# A helical minibinder against a Metarhizium tyrosinase-domain protein

The surface this binder covers belongs to a tyrosinase copper-binding domain-containing protein from Metarhizium. Part of it is helical and lined with aromatic and leucine side chains. The rest is built from loops, where hydrophobic residues mingle with glutamates. The binder, 83 residues long, meets it with its second, third and fourth helices.

Target sequence: MFLPYHRYLIYLYEKSLQDLCQYKDILPYWDWGLDWEDPTKSAIWDPVTGFGGDGDPEGPASVGWGSCVKDGPFADYEVLFYDFIPKLHCLSRGFGRYYKKPFPGDAFAPAAIQEVLDQLTFWNFTNAIELGPHDAIPNNICGDFFFLEAPNDPVFFLHHANLDRLWWTWQQKTQERIWEYNGLGNSSTFQSASLEDVLHMEGLGPDVKVRDVMHTNSGMFCPVATEEAIH

Starting binder: SRLERIIEAKIEIAKKNGDEYMENVYEGLLVKAKSENKGFAILQLLLLKVSLREYRETTKDKKIKKRIKKMMERISFVIKELQ

Here is the predicted structure of the unmutated complex.
């Protein structure tokens, strides 16, 4: 349920921000395909117009091979949970620190994105996008983004908004793709995933079926004339 | 505020009992209770809880499932106390 789950999560996140902030703009996506040559130079990291940058290497260590982000709108942000336990910490990032090399963009270069979009089935598309651009971003930002608590970093939502945009793009190739949903429901049994599978949202919004989020013009996604790339 | 003083008292009780886990929970709750925007704090905790639910459904490791469930319960506790 990777793609439909995150599509619904992004929708609920945007809706919650609009309700909380009363008529704020729509959620932008991080167009990392434009930043692939040096992801650390993205406008997304700008301290005034973006989300702040890398964790300060001269500052306090934090979680996930990162250090405290000390600039931008989250410089004083305190996070409660990491690594399955309550662990109060600063927002943590560590560009390239887990692999000990510069943050590479190969997995989300235009040619790599095109290879993902060229996949012929939902199963192959889902595997290609997850093993490629999806994994490359968290594994090289590090910090809070590195582990299960990746939503602690607000950039998580901009990353998944772009993944959803790629899925939408892939779905436009044929009408059959709009409703194409397959994969393993249980890897040990090879049981197929179902459009009847329930997306459990823990009170963030109503529980829905996978079928309810497959078609973006069903009222779940507004047709977005003002979707904005950040690069 | 009255909520903040109650939480501070609970922190001291957790310290006396050597309960580091609950001490950390209450310290986090205190930080969010002092927050200028409790609505945003609650939203962030809900988003984390939903994401952990998804990982709990996909992992096959029963120990990890139990640890995630416990963390989700503590997130729910913090959300409830902020409301």
């Amino acid at each position: 349920m990777f793609l439909p789950y995150h599509r619904y999560l992004i929708y609920l996140y945007e809706k919650s921000l609009q309700d909380l902030c009363q008529y704020k703009d729509i959620l932008p996506y991080w167009d990392w395909g434009l930043d692939w040559e040096d992801p650390t130079k993205s406008a997304i990291w700008d301290p005034v117009t973006g989300f702040g940058g890398d964790g300060d290497p001269e500052g306090p260590a934090s979680v996930g091979w990162g250090s405290c982000v000390k600039d931008g709108p989250f410089a004083d942000y305190e996070v409660l949970f990491y690594d399955f336990i309550p662990k109060l910490h600063c927002l943590s990032r560590g560009f390239g620190r887990y692999y000990k090399k510069p943050f590479p963009g190969d997995a989300f270069a235009p040619a790599a994105i095109q290879e993902v979009l060229d996949q012929l089935t939902f199963w192959n598309f889902t595997n290609a996008i997850e093993l490629g651009p999806h994994d490359a971003i968290p594994n090289n930002i590090c910090g809070d983004f590195f582990f299960l608590e990746a939503p602690n970093d607000p950039v998580f939502f901009l990353h998944h908004a772009n993944l959803d945009r790629l899925w939408w793009t892939w779905q436009q190739k044929t009408q059959e793709r709009i409703w194409e949903y397959n994969g393993l429901g249980n890897s040990s049994t090879f049981q197929s995933a179902s459009l009847e599978d329930v997306l459990h949202m823990e009170g963030l919004g109503p529980d829905v079926k996978v079928r309810d989020v497959m078609h973006t013009n069903s009222g779940m996604f507004c047709p977005v004339a003002t979707e904005e790339a950040i690069h | 505020s009255r909520l903040e003083r109650i939480i501070e008292a609970k922190i001291e009780i957790a310290k006396k009992n050597g309960d580091e886990y609950m001490e950390n929970v209450y310290e986090g709750l205190l930080v969010k209770a002092k927050s200028e925007n409790k609505g945003f704090a609650i939203l962030q905790l809900l988003l984390l809880k939903v994401s952990l639910r998804e990982y709990r459904e996909t992992t096959k490791d029963k120990k990890i499932k139990k640890r995630i469930k416990k963390m989700m319960e503590r997130i729910s506790f913090v959300i409830k106390e902020l409301q």

All structures here are predicted, and every verdict on binding comes from scoring their interfaces rather than from measurement. Each mutant is made from the running best and compared with it.

## Lys32His/Gln44Val

Lys32His/Gln44Val is predicted to weaken binding sharply. In helix 2, Lys32 hydrogen-bonds to the backbone of target Glu78 and lies against target Leu80; the shorter histidine does neither. Position 44, in helix 3, only grazes the target before and after. Lost reach at 32 is a plausible cause, though the mutations cannot be separated. The starting design remains the running best.

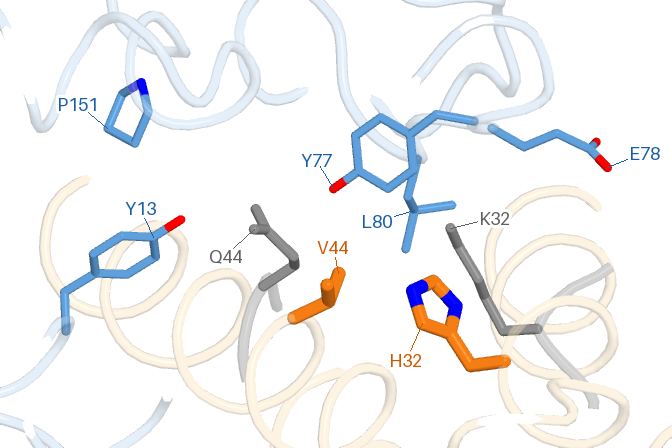
Lys32His/Gln44Val near target Tyr13, Tyr77, Glu78 and Leu80, with old side chains gray, new ones orange and target residues blue. These views use one predicted model apiece and draw its polar contacts as dashes; the text counts only contacts that most of the models share.

## Leu48Lys/Ser51Val

Predicted binding is much weaker for Leu48Lys/Ser51Val, and neither mutation is kept. Lys48 retains leucine's contact with target Phe81 and forms a salt bridge to target Glu149. However, binder positions 50 and 51 lose their backbone hydrogen bonds to target Tyr5. The new ion pair may not repay the cost of confining a charge beside an aromatic ring.

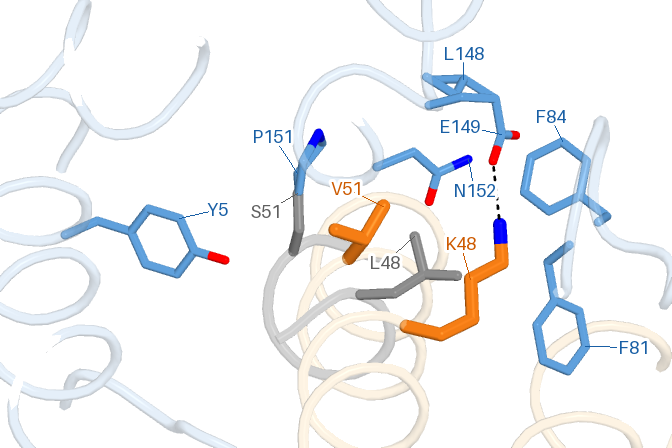
Leu48Lys/Ser51Val with target Tyr5, Phe81, Glu149 and Pro151.

## Val25Trp/Val31Arg

Val25Trp/Val31Arg is superior by the score and becomes the running best. Val25 reaches only target Pro86, whereas tryptophan spreads across the target's Leu80, Phe81, Pro86, Lys87 and Leu88 and hydrogen-bonds to the Leu80 backbone. Arg31 replaces nonpolar contacts with target Glu78 and Leu88 by a salt bridge to Glu78. Both broader coverage and charge pairing could contribute.

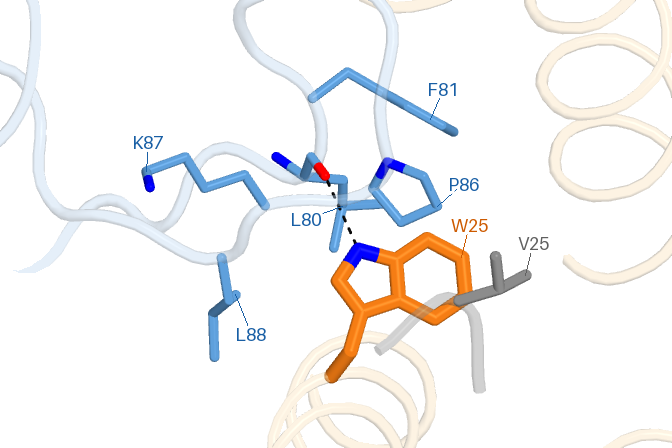
Val25Trp among target Leu80, Phe81, Pro86, Lys87 and Leu88, with the old binder laid onto the new pose.

## Lys32Asn/Lys65Leu

Lys32Asn/Lys65Leu is expected to reduce affinity and is set aside. Asparagine only brushes target Glu78 and Leu80, both of which lysine engages. Position 65, in helix 4, has no lasting contact as either residue, so suspicion falls on the short, polar side chain at 32.

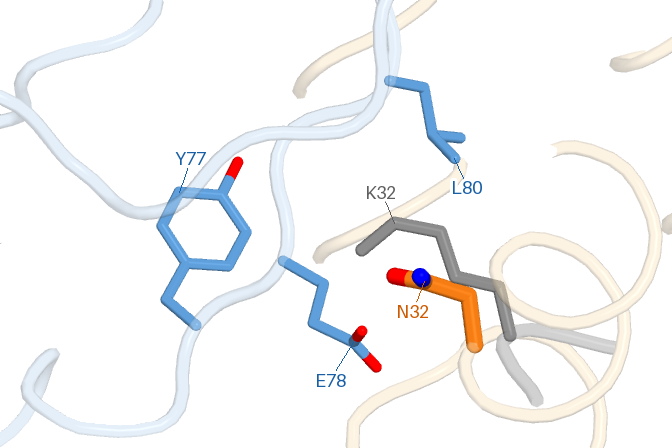
Lys32Asn beside target Tyr77, Glu78 and Leu80.

## Arg31Ser/Tyr55Phe

Arg31Ser/Tyr55Phe is inferior by the score, leaving the running best unchanged. Serine hydrogen-bonds to target Glu78 and touches target Leu88, but cannot supply a salt bridge. The ring at 55 moves from target Leu148 to Phe84. The binder also shifts, parting its Trp25 from target Leu80, so the missing charge may be only part of the explanation.

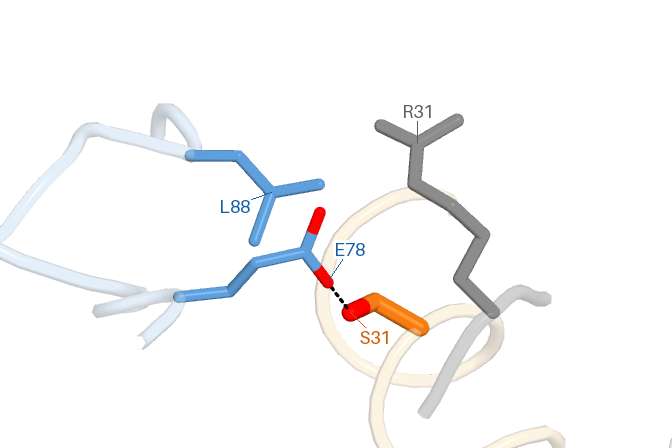
Arg31Ser with target Glu78 and Leu88.

## Gly28Leu/Thr59Leu

Predicted binding is far weaker with Gly28Leu/Thr59Leu, which is dropped. Leu28 gains contacts that glycine lacks, with target Leu80, Phe81 and Pro86, while loop position 59 loses a faint one with target Ser188. Binder Trp25 already occupies that hydrophobic patch, and it loses Leu80 as the pose shifts. The two large side chains probably compete for room.

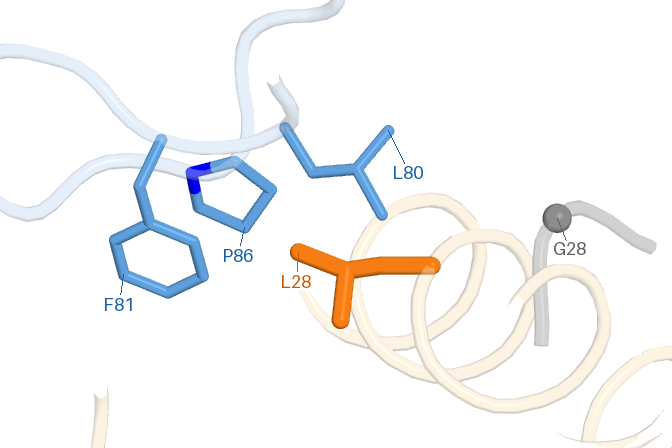
Gly28Leu against target Leu80, Phe81 and Pro86, with the old binder laid onto the new pose.

## Asn24Leu/Ile68Tyr

Asn24Leu/Ile68Tyr is expected to reduce affinity greatly and is discarded. Position 24 stays marginal. In helix 4, Ile68 rests against target Phe84, whereas tyrosine hydrogen-bonds to that residue's backbone. The binder moves, and its Tyr21 and Trp25 lose hydrogen bonds to the same target loop. Accommodating the larger ring may disturb the wider fit.

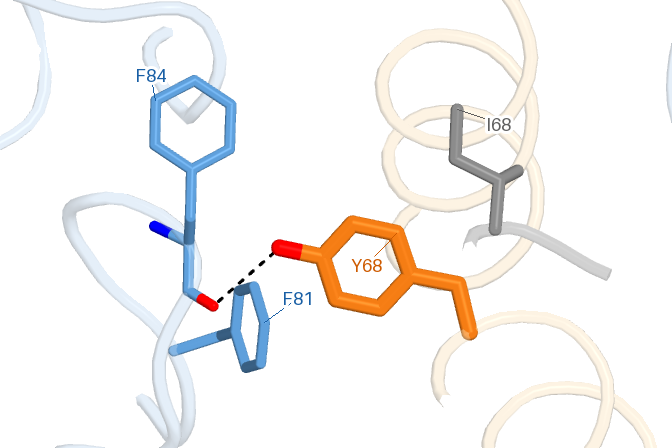
Ile68Tyr near target Phe81 and Phe84, with the old binder laid onto the new pose.

## Met72Ala/Val78Ile

Met72Ala/Val78Ile leaves predicted binding about the same and is not adopted. These helix 4 positions give up their contacts with target Glu202 and Phe81, respectively, and binder Val50 loses its hydrogen bond to target Tyr5. None of these interactions seems indispensable.

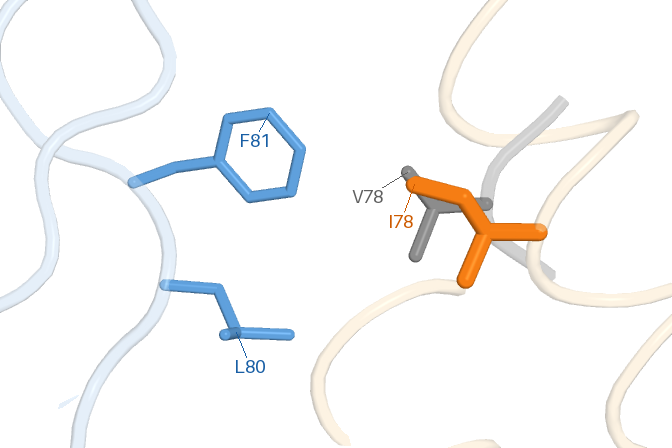
Val78Ile near target Leu80 and Phe81.

## Trp25Phe/Leu47Met

Trp25Phe/Leu47Met is predicted to strengthen binding, and both mutations are carried forward. Phenylalanine keeps target Leu80 and Pro86 but gives up tryptophan's hydrogen bond and wider reach. Flexible Met47 preserves leucine's contacts with target Leu9, Tyr13 and Phe157 and adds Leu204. Binder Leu45 also reaches target Leu80, suggesting that the smaller ring lets its neighbors settle closer.

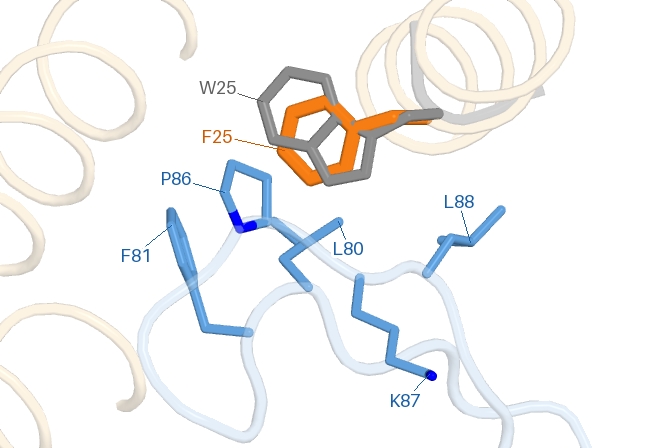
Trp25Phe among target Leu80, Phe81, Pro86, Lys87 and Leu88.

## Met71Leu/Val78Thr

Met71Leu/Val78Thr is expected to enhance affinity and takes over as the running best. Leu71 stays against target Phe81 and Phe84, and Thr78 touches Phe81 as valine does. Leucine, less flexible than methionine, may fit between the rings at a lower entropic cost. No contact is gained, however, and binder Ile68 loses Phe84, so the contacts leave the improvement unexplained.

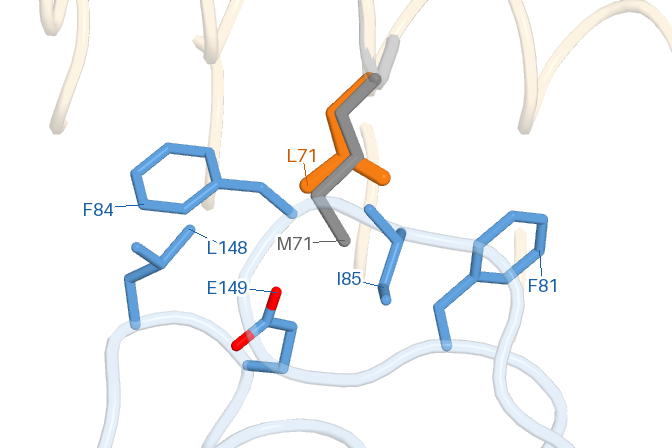
Met71Leu with target Phe81, Phe84 and Glu149.

## Phe40Ile/Gln44Ile

Phe40Ile/Gln44Ile is far inferior by the score and is rejected. In the running best, Phe40 nestles among target Leu17, Phe74 and Tyr77, while Gln44 hydrogen-bonds to target Tyr13 and the Pro151 backbone. Isoleucine offers neither a ring nor a polar side chain. The mutant cannot be placed reliably on the target, so its own contacts are unknown.

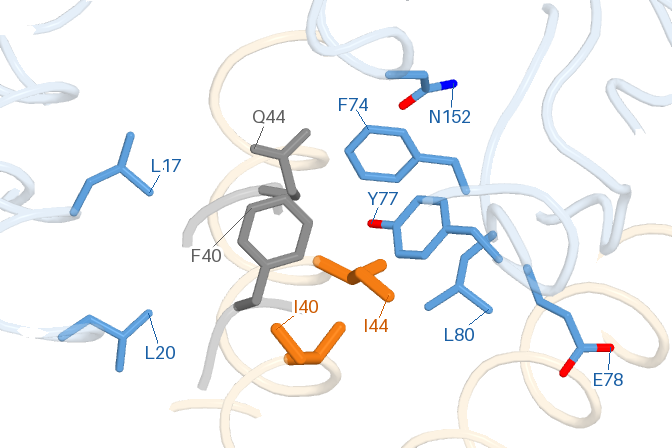
Phe40Ile/Gln44Ile near target Leu17, Phe74 and Tyr77, with the mutant laid onto the earlier design's pose.

## Gly39Met/Leu46Ala

With Gly39Met/Leu46Ala, predicted binding is essentially unchanged, and the running best stands. Methionine firms up a faint contact with target Leu20, and position 46 only skims target Leu204 as either residue. Both helix 3 sites appear peripheral.

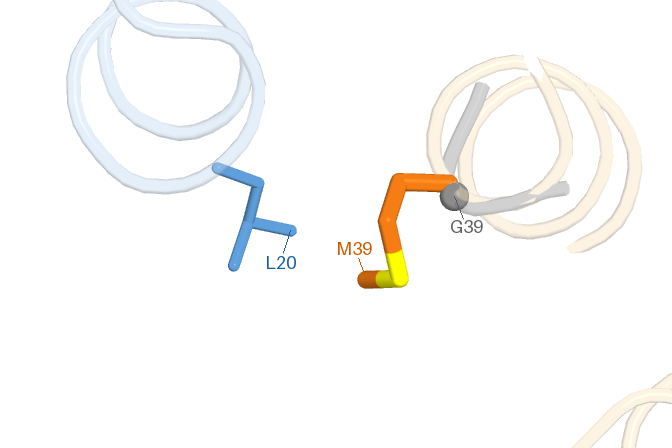
Gly39Met beside target Leu20.

## Tyr21Phe/Leu43Gln

Tyr21Phe/Leu43Gln is roughly equivalent by the score and is not retained. Without its hydroxyl, residue 21 loses both its hydrogen bond and its packing with target Pro86. Gln43 keeps target Leu20 but lets go of Tyr13, Ser16 and Leu17. New contacts, including binder Met22 with target Pro86, may compensate.

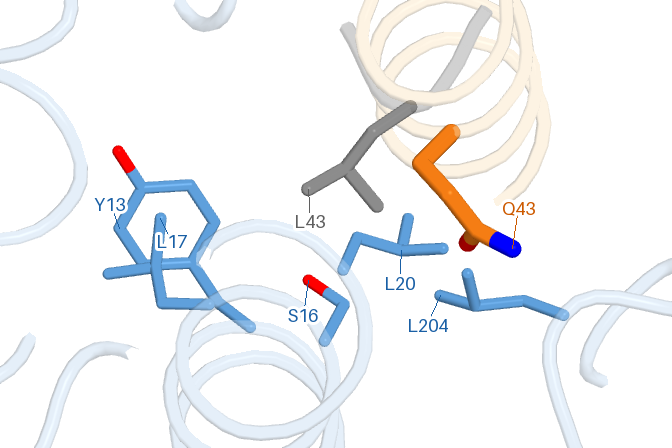
Leu43Gln along target Tyr13, Ser16, Leu17 and Leu20.

## Lys49His/Leu71Glu

Lys49His/Leu71Glu is predicted to weaken binding severely and is abandoned. Glu71 no longer engages target Phe81 and Phe84. His49 leaves target Glu202 for Leu204 and a hydrogen bond to the Met201 backbone, and the binder adopts a different pose. A carboxylate is costly to bury among aromatic rings, making Glu71 the likelier cause.

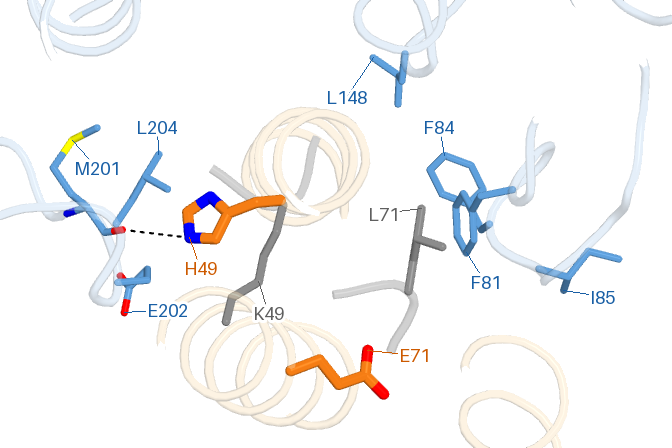
Lys49His/Leu71Glu with target Phe81, Phe84, Met201, Glu202 and Leu204.

## Gln44His/Ile75Gln

For Gln44His/Ile75Gln, predicted binding is much weaker, so neither mutation stays. Histidine keeps the hydrogen bond to target Tyr13 and lies against target Pro154 and Phe157, but loses the bond to the Pro151 backbone. Gln75 still meets target Phe81, now with a polar amide. Either change could be responsible.

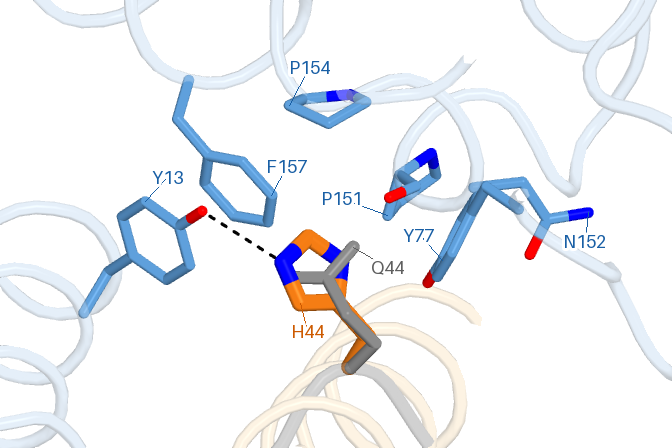
Gln44His among target Tyr13, Pro151, Pro154 and Phe157.

## Met47Leu/Glu54Asp

Met47Leu/Glu54Asp has little effect on predicted affinity and is passed over. Leu47 holds target Tyr13 and Phe157 but loses Leu9 and Leu204; the shorter Asp54 keeps target Tyr5 but loses His6. Since restoring leucine costs so little here, the earlier gain from Trp25Phe/Leu47Met may owe more to phenylalanine.

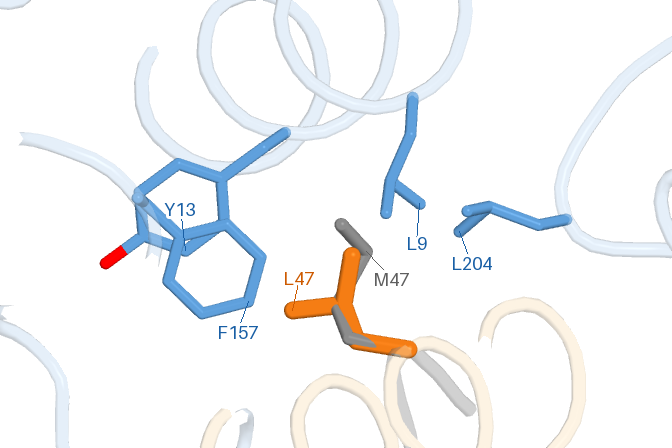
Met47Leu with target Leu9, Tyr13, Phe157 and Leu204.

## Lys32Leu/Gly39Asp

Lys32Leu/Gly39Asp is on a par by the score and does not replace the running best. Leu32 forfeits the hydrogen bond to target Glu78 but keeps the Leu80 contact that histidine and asparagine fail to hold. Asp39 touches target Leu20. Nonpolar contact at 32 may therefore matter more than lysine's charge.

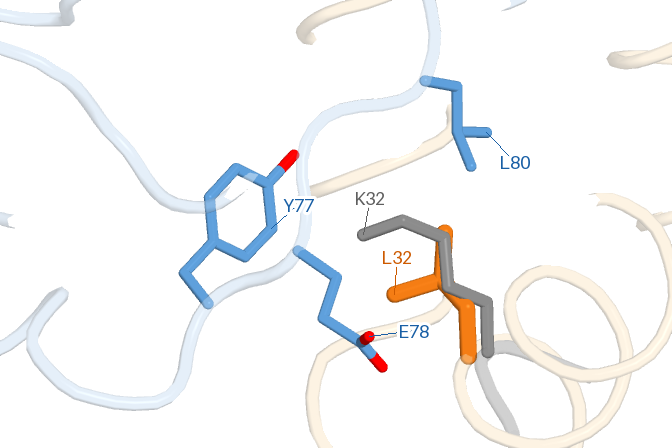
Lys32Leu beside target Tyr77, Glu78 and Leu80.

## What this target asks of a binder

The best design overall carries Val25Phe/Val31Arg/Leu47Met/Met71Leu/Val78Thr. Its interface is modelled with confidence, and its predicted binding is far stronger than that of the starting design.

Final binder: SRLERIIEAKIEIAKKNGDEYMENFYEGLLRKAKSENKGFAILQLLMLKVSLREYRETTKDKKIKKRIKKLMERISFTIKELQ

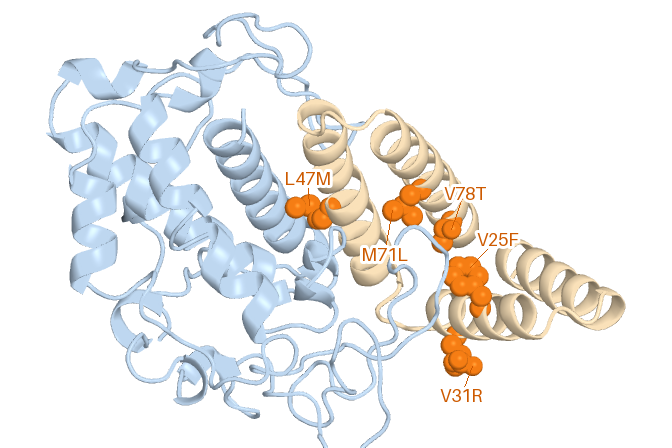
The final complex, with the target pale blue, the binder pale orange and side chains that differ from the start as orange spheres.

Because the mutations come in pairs, single-position preferences are inferences. Along the target loop from Glu78 to Leu88, the predictions favor an aromatic residue at binder position 25, arginine at 31 facing Glu78, and lysine or leucine at 32 reaching Leu80. They also favor nonpolar residues at 71 and 75 against Phe81, with Leu71 covering Phe84 as well.

On the target's helical face, they favor keeping binder Phe40 and the hydrogen-bonding Gln44, with methionine or leucine at 47 and leucine at neighboring 48. Binder positions 21, 39, 43, 46 and 72 appear more forgiving.

The predictions argue against charges at 48 or 71, short polar residues at 31 or 32, and added bulk at 28 or 68. An extra contact seems of little value if the rest of the binder must move to make it.